# Reading an antibody interface with a GIY-YIG nuclease family protein

A glutamate in a beta strand marks this site, offering a binder both a charged side chain and a stretch of backbone to hydrogen-bond with. It belongs to a GIY-YIG nuclease family protein from Alphaproteobacteria, and the binder is an antibody Fv.

Target sequence: MVRTFHVYILTSVNRNVMYVGVTNNLENRLAEHRSGKGSAFTRRYQVHTLVHAEEYQYIEDAIAREKEIKGWRRSKKDALIEVTNPSWADLFETMVVIDPSLRSG

Starting Fv: VH: EVQLVESGGGLVQPGGSLRLSCAASGFTFSKYAIHWVRQAPGKGLEWVASIHVYVSRISYADSVKGRFTISADTSKNTAYLQMNSLRAEDTAVYYCARASSPSSPDRLGYWGQGTLVTVSS VL: DIQMTQSPSSLSASVGDRVTITCRASQSIIIDLAWYQQKPGKAPKLLIYSFTNLQSGVPSRFSGSRSGTDFTLTISSLQPEDFATYYCQQESLFLAFALTFGQGTKVEIK

The two are predicted to dock like this:
């Protein structure tokens, strides 16, 4: 079985708050955040909108990328999102359309 | 008009090196993922490597990791594939391909005509 | 790596035939899928993306569909220019670490 790791960016609805994370199971992790079982930070600030994700084969590369993105100024994070997701669409909705079994999240 | 032109293919001995170029025109080079895909004679398509400059992302197929290096020079609108420690199984036509859009980086909407690499003694 | 298995590996058909090619993912919870056509000596050409969407300029006789992890390319009435090799390709919803092609299906004149 091939393990896939994701570096992901969540925002609040108004985009004022961002969360950068790493996970080996993106759909479960997103379900946790959206149900209030994620981090204390994402629960407190209602940071649930998936606006960016990157796939990695190796956890070390994912962790290094997460640290890199966390160190960026907000404007550079915005630019990254806008290259691949200019409408700031919730990419979780795309996941659900393509794989309906993800609806339980 | 989007154009991709590969060059640098040729005959090389096992253990040798070659550098392939993909000269691009008709689009903002740094906004799109660029891919190398190869095809051995009579065989199917095999992805080799990808670069997405603006996202700062590079990836390789396991079969070429440690031997091949993908890079780009945005001032020249050109991607490169440096191939070291070449093996007979690297013999193929090498295609350069561009993503259909910045938001669909794995969808290969534009392709060059390919450059042949032959690795034999 | 995720493997894409195409069936059949080759088929013979006559002009006007309905042709169906299947691609199966070996494993994947979240995938998207594209189909490419390649004629001898030419680069591949994108036909269908995201399972069912026709690329601009592709004739309406081409269609794509999905059932679970089985993905199908259909040519409703085969034309002389459709004799080619067809490849499926896994697309990630995100920036993937790898792209994966099926092994190809050659459609030949009967």
């Amino acid at each position: 079985m091939v393990r896939t790791f994701h570096v992901y960016i969540l925002t609040s609805v108004n985009r004022n708050v961002m969360y950068v994370g790493v996970t080996n199971n993106l759909e479960n992790r997103l379900a946790e955040h959206r149900s209030g079982k994620g981090s204390a930070f994402t629960r407190r600030y209602q940071v649930h909108t998936l606006v960016h994700a990157e796939e990695y084969q190796y956890i070390e590369d994912a962790i290094a990328r997460e640290k890199e993105i966390k160190g960026w100024r907000r404007s550079k994070k915005d630019a990254l999102i806008e290259v691949t997701n200019p409408s700031w669409a919730d990419l979780f909705e795309t996941m659900v359309v393509i794989d309906p079994s993800l609806r339980s999240g | 008009e989007v154009q991709l032109v590969e060059s640098g293919g040729g005959l090389v001995q096992p253990g040798g090196s070659l550098r392939l170029s993909c000269a691009a025109s008709g689009f903002t080079f740094s906004k799109y993922a660029i891919h190398w895909v190869r095809q051995a004679p009579g065989k199917g398509l095999e992805w080799v490597a990808s670069i997405h400059v603006y996202v700062s992302r590079i990836s390789y197929a396991d079969s070429v990791k440690g031997r091949f290096t993908i890079s780009a020079d945005t001032s020249k609108n050109t991607a490169y594939l440096q191939m070291n420690s070449l093996r007979a199984e690297d013999t193929a036509v090498y295609y350069c391909a561009r993503a259909s859009s910045p938001s669909s980086p794995d969808r290969l909407g534009y392709w060059g005509q390919g450059t042949l690499v032959t690795v034999s003694s | 790596d995720i493997q894409m298995t195409q069936s059949p590996s080759s088929l013979s058909a006559s002009v006007g035939d309905r042709v169906t090619i299947t691609c199966r993912a070996s494993q994947s919870i979240i995938i998207d899928l594209a189909w490419y056509q390649q004629k001898p000596g030419k680069a591949p050409k994108l036909l269908i993306y995201s399972f069912t969407n026709l690329q601009s300029g592709v004739p309406s006789r081409f269609s794509g569909s999905r059932s679970g992890t089985d993905f199908t390319l259909t040519i409703s009435s085969l034309q002389p220019e459709d004799f080619a090799t067809y490849y499926c390709q896994q697309e990630s919803l995100f920036l993937a670490f790898a792209l994966t092609f099926g092994q190809g299906t050659k459609v030949e004149i009967k």

The structures and binding outcomes here are all predictions, with no measured affinities behind them. Antibody residues carry HC or LC for heavy or light chain and are numbered sequentially along each chain; residues without a prefix are the target's.

At the start, that glutamate, E55, hydrogen-bonds with HC R57, LC S92 and the backbone of LC L95. Nearby, LC F94 sits among L26, L50, A53, L91 and M95, while the heavy chain covers the helix bearing L80, V83 and T84. Each variant is built on and compared with the reference, meaning the best design so far.

## The E55 strand and its hydrophobic flanks

HC V55->D + LC I30->Q + LC I31->T is predicted to weaken binding greatly. In the reference, HC V55 in CDR-H2 rests on L80 and bonds to R65 through its own backbone, while in CDR-L1, LC I30 covers M95 and LC I31 grazes I98. Polar replacements probably suit these greasy surfaces poorly, but the variant has no reliable pose to check, and it is dropped.

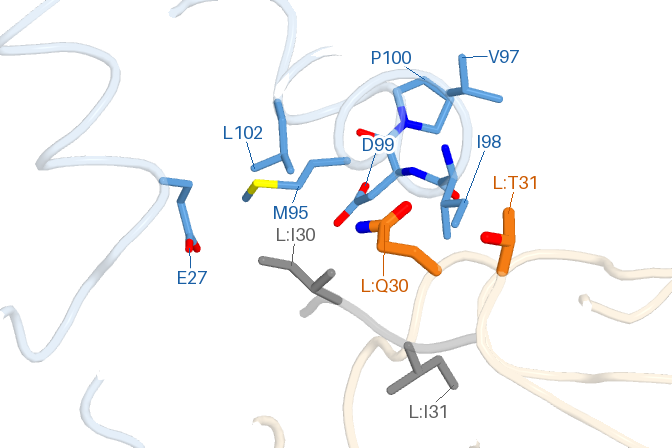
LC I30->Q + LC I31->T overlaid on the reference pose near M95 and I98, with old side chains gray, new ones orange and target residues blue. The close-ups each come from a single predicted structure, whose polar contacts are dashed; only those that persist from model to model count as bonds in the text.

With LC L93->G + LC F94->L, predicted affinity decreases sharply. Both sit in CDR-L3, where LC L93 lies against M95 and I98 and LC F94 fills the pocket around A53 and L91. The variant cannot be placed with confidence. Lost hydrophobic bulk and a floppier loop are plausible causes, and neither edit is kept.

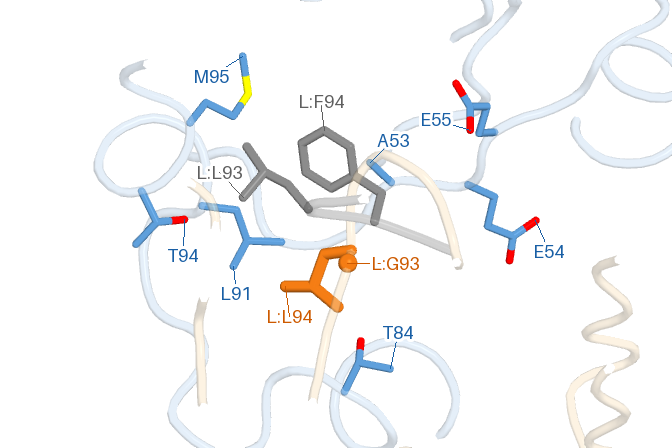
LC L93->G + LC F94->L beside A53, L91 and M95.

HC R57->M + LC L95->S + LC A98->E is a far poorer predicted binder and is discarded. HC R57 normally bonds to the E55 backbone and leans on Y56, LC L95 covers E54, and LC A98 has no consistent partner. The new pose is uncertain, but methionine cannot reproduce arginine's hydrogen bond, serine offers little packing, and added negative charge may be unwelcome near an acidic strand.

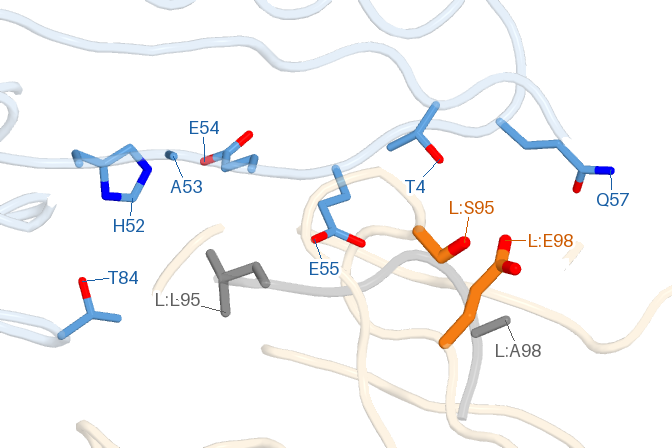
LC L95->S + LC A98->E overlaid on the reference pose near A53, E54 and E55.

LC I31->R + LC D32->K + LC L95->I is predicted to strengthen binding. Where isoleucine only grazed I98, LC R31 forms a salt bridge with E55 and a backbone bond with V96. LC K32 brushes T94, whereas the aspartate had no stable contact. LC I95 still covers E54 and extends the backbone pairing from E55 to A53.

LC S28 and LC I29 also engage I98, though LC S92 lets go of E55. Better charge matching and strand pairing may both contribute, and all three edits enter the reference.

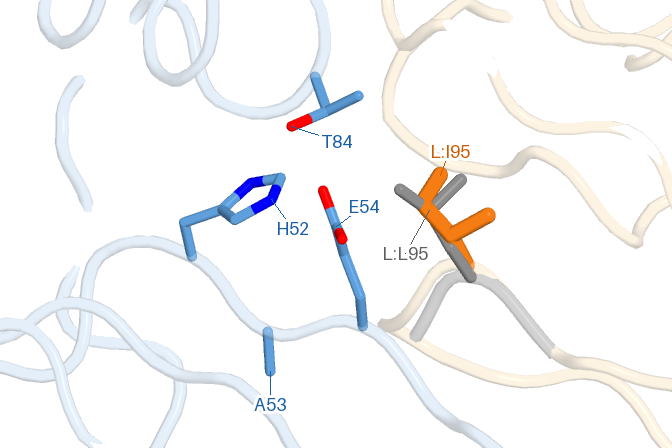
LC L95->I beside H52, A53, E54 and T84.

LC F51->A + LC I95->L leaves predicted affinity about level, so the reference stands. Alanine gives up the contact that LC F51, in CDR-L2, makes with V96. Leucine retains the backbone bonds to A53 and E55 and reaches T84, so that pairing does not require isoleucine. The pose also shifts, restoring the LC S92 bond to E55 while separating LC S28 from I98; gains and losses may cancel.

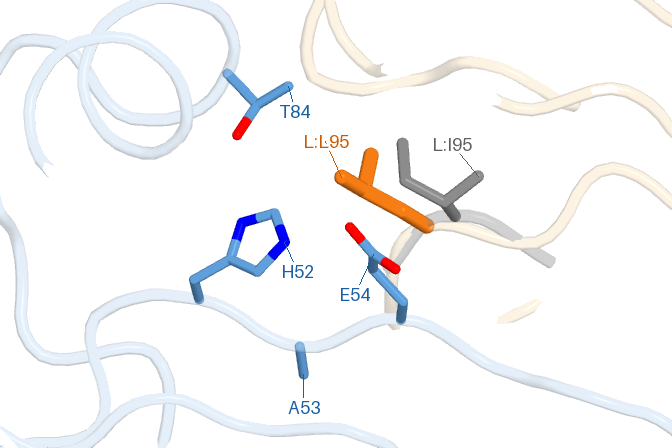
LC I95->L with H52, A53, E54 and T84.

## CDR-L1 and the surface around I98

Predicted affinity increases with HC S103->A + LC I30->L, and both are carried forward. The CDR-H3 residue, HC 103, only skims T84 either way. LC 30 moves from L26 and M95 to E27, I98 and L102, framework residue LC R66 engages I98, and LC S92 regains E55. LC S28 loses its bonding to I98, but a close approach of like charges, LC R24 and target R103, also disappears. The contacts point toward the leucine, although it is not tested alone.

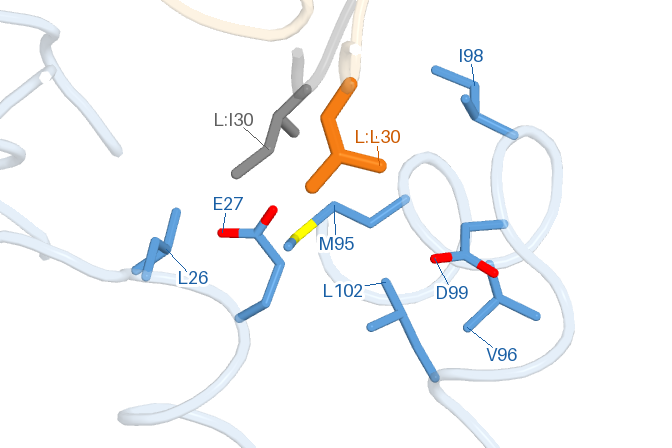
LC I30->L among L26, E27, M95, I98 and L102.

LC Q27->N + LC L30->F is about equal by the score and is not adopted. The shorter asparagine loses glutamine's contact with M1 and its hydrogen bond to the V2 backbone. Phenylalanine exchanges leucine's partners for H6, L26 and M95, suggesting that this surface can seat a hydrophobic side chain in more than one way.

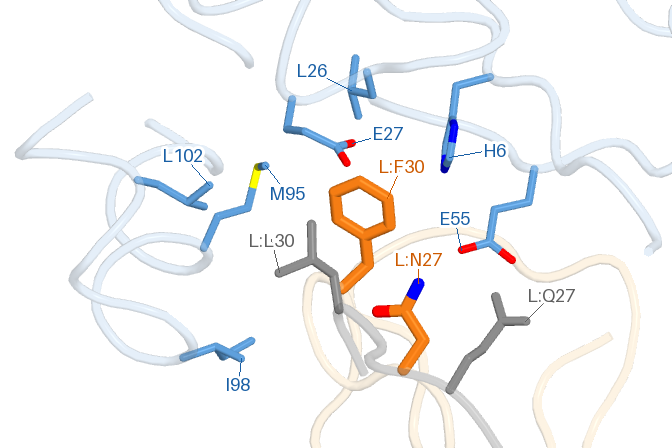
LC Q27->N + LC L30->F with H6, L26, E27, M95 and I98.

LC R31->P + LC A96->G makes little difference to predicted binding. Proline removes the salt bridge to E55, while LC 96 stays at the fringe of that glutamate. The LC I95 bond to A53 and the packing of LC R66 against I98 also go. The contacts do not explain why these losses cost so little, but the salt bridge looks dispensable. The reference is unchanged.

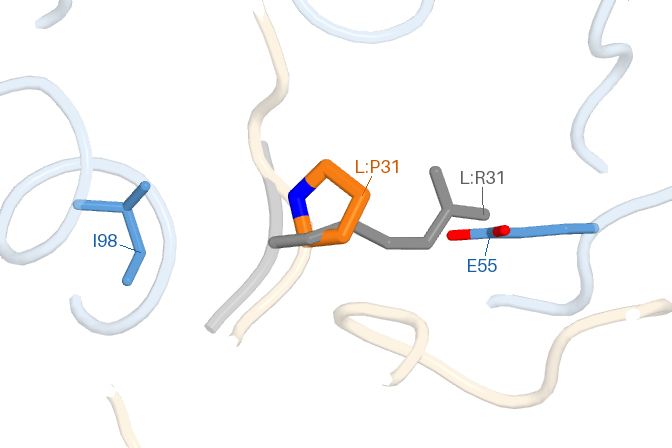
LC R31->P near E55 and I98.

## CDR-L3 and the pocket beside A53

LC F94->N + LC I95->V is predicted to impair binding severely, and neither edit is retained. The reference's ring touches H6, L26, L50, A53, L91 and M95. Asparagine hydrogen-bonds to H52, T84 and the A53 backbone, yet keeps only the packing on A53 and L91; LC R66 and LC S92 lose their bonds too. Because valine preserves the strand contacts, the likelier cause is the missing ring. New hydrogen bonds seem a poor exchange for a filled hydrophobic pocket.

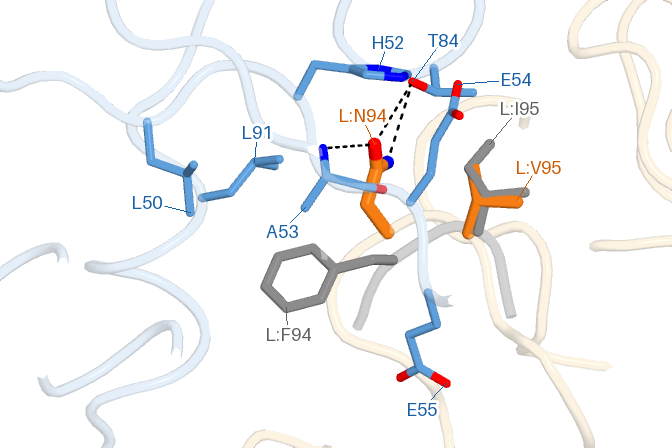
LC F94->N + LC I95->V beside L50, H52, A53, T84 and L91.

HC V55->W + LC F94->V + LC F97->K is far inferior by the score and is set aside. No dependable pose emerges, so the reasons are inferred from the reference. Tryptophan may crowd the space by L80 and R65, valine probably underfills the pocket, and lysine replaces a ring lying across T4, E55, Y56 and Q57. Their effects cannot be separated.

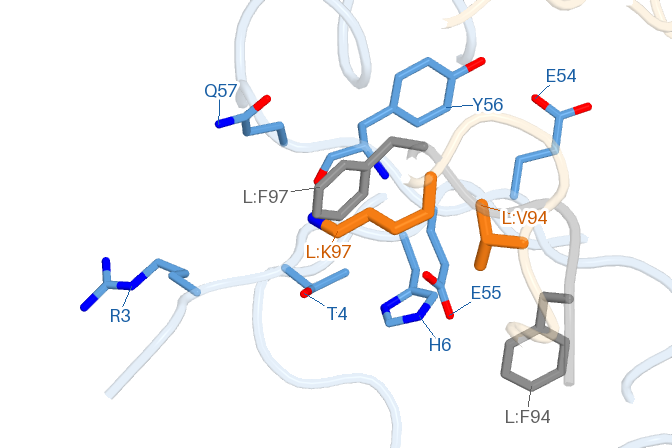
LC F94->V + LC F97->K overlaid on the reference pose near T4, H6, E55 and Y56.

## The V83 helix and the light-chain rim

HC Y54->S + HC A103->S gives a better predicted binder, which becomes the reference. Serine at HC 54 contacts V83 as tyrosine did, and HC 103, back to its starting residue, still skims T84. A large ring appears unnecessary against V83, but the contacts offer no clear reason for the gain.

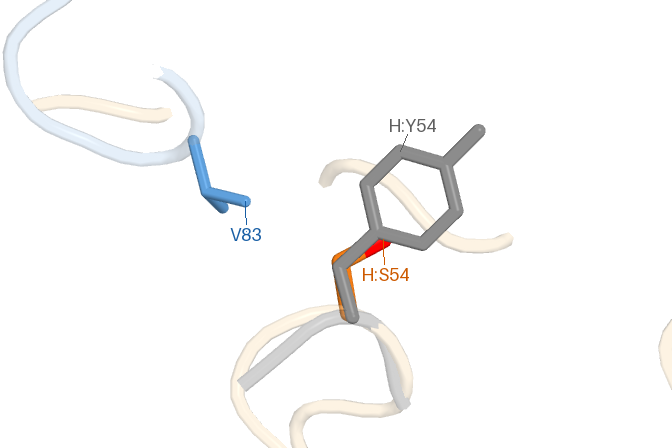
HC Y54->S next to V83.

With HC P102->S + LC Q27->Y, predicted affinity holds roughly steady, and the reference stays. Serine turns proline's glancing contact with V83 and T84 into a hydrogen bond to the V83 backbone, and tyrosine sits more fully on V2 than glutamine does. These gains may be offset as LC L30 trades I98 for L26, LC I95 loses its A53 bond and LC F97 leaves T4.

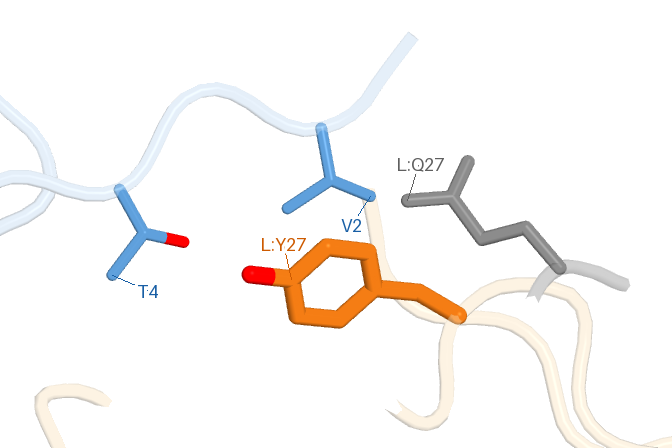
LC Q27->Y beside V2 and T4.

## The light-chain loops around E55

LC I29->W + LC R31->S is neither superior nor inferior by the score, and is not carried forward. Tryptophan finds no lasting partner where isoleucine lightly touched I98. Serine gives up the E55 salt bridge and merely brushes I98, again suggesting that this charge pair contributes little overall.

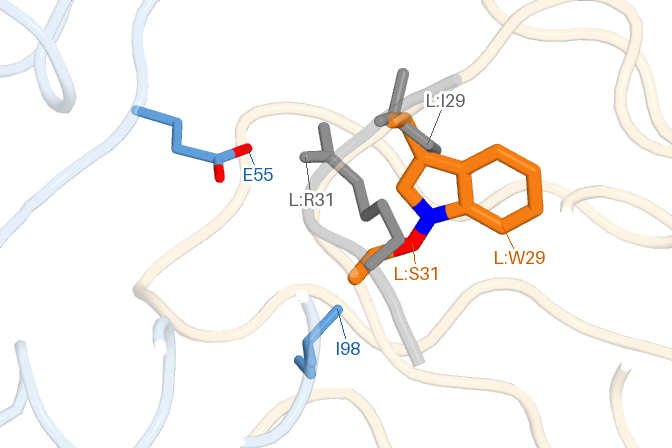
LC I29->W + LC R31->S near E55 and I98.

LC A96->P + LC F97->S is predicted to improve binding, and both edits join the reference. Proline, like alanine, hardly meets E55. Serine keeps the ring's contacts with E55 and Y56 but loses T4 and Q57, while framework residue HC D62 gains a hydrogen bond to Y58. Proline may stiffen the loop beside the paired backbone, and the smaller serine may let the heavy chain approach.

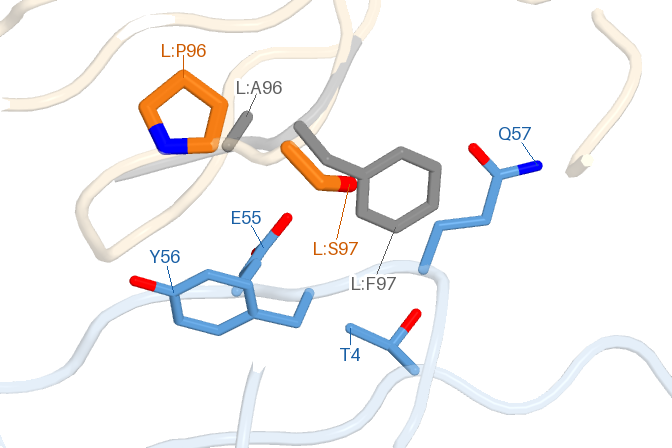
LC A96->P + LC F97->S with T4, E55, Y56 and Q57.

Predicted affinity decreases with LC L30->P + LC F51->W + LC S92->L, so these edits are left out. Proline keeps E27 and I98 but swaps L102 for M95, and tryptophan lies on I98 as phenylalanine did. Leucine replaces serine's hydrogen bond to E55 with nonpolar contact, and LC F94 loses L50. Covering a carboxylate with a greasy group and disturbing the pocket could outweigh the new contacts, which include a bond from LC S97 to E55.

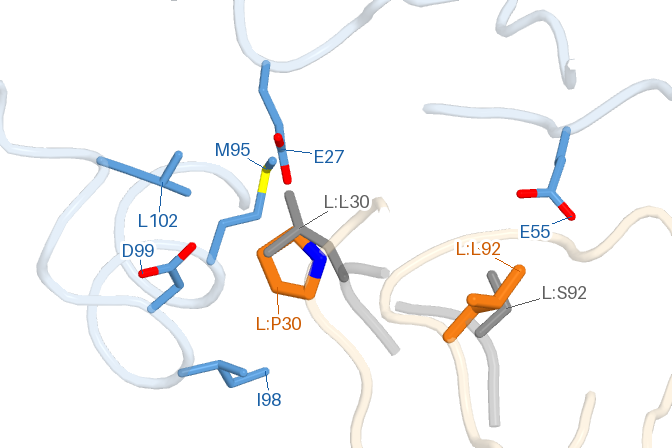
LC L30->P + LC S92->L near E27, E55, M95 and I98.

## The whole interface

The best design overall is the reference that includes LC A96->P + LC F97->S, a far better predicted binder than the starting Fv. It also carries HC Y54->S + LC I30->L + LC I31->R + LC D32->K + LC L95->I.

Final Fv: VH: EVQLVESGGGLVQPGGSLRLSCAASGFTFSKYAIHWVRQAPGKGLEWVASIHVSVSRISYADSVKGRFTISADTSKNTAYLQMNSLRAEDTAVYYCARASSPSSPDRLGYWGQGTLVTVSS VL: DIQMTQSPSSLSASVGDRVTITCRASQSILRKLAWYQQKPGKAPKLLIYSFTNLQSGVPSRFSGSRSGTDFTLTISSLQPEDFATYYCQQESLFIPSALTFGQGTKVEIK

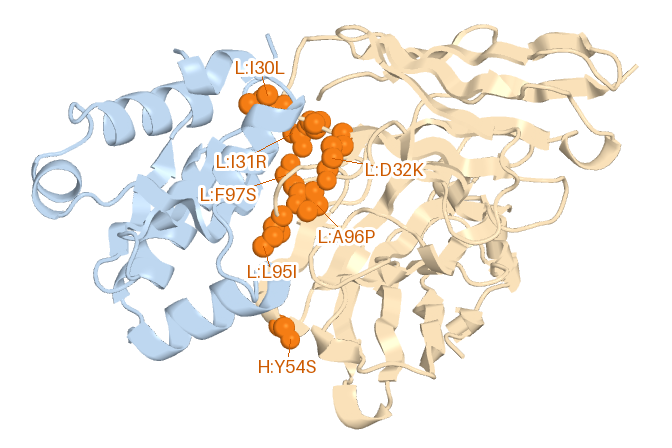
The final complex, with the target pale blue, the binder pale orange and side chains that differ from the start as orange spheres.

The predictions favor an interface built around CDR-L3. Keep phenylalanine at LC 94 for the pocket lined by L26, L50, L91 and M95: every variant replacing it fares far worse, although each includes other edits. Beside it, favor leucine at LC 93 and isoleucine or leucine at LC 95, whose backbone pairs with A53 and E55. Proline and serine are favored together at LC 96 and LC 97.

Around that core, the models favor a hydrophobic side chain such as leucine at LC 30, a compact nonpolar one at HC 55, and hydrogen-bond donors for E55 at HC 57 and LC 92. Each of these preferences is inferred from combined edits. The LC 31 salt bridge and the rings at HC 54 and LC 97 appear optional. For predicted affinity, avoid shrinking the pocket residue or making it polar, putting charge against the L80 patch, and replacing the hydrogen-bonding side chains at HC 57 and LC 92 with greasy ones.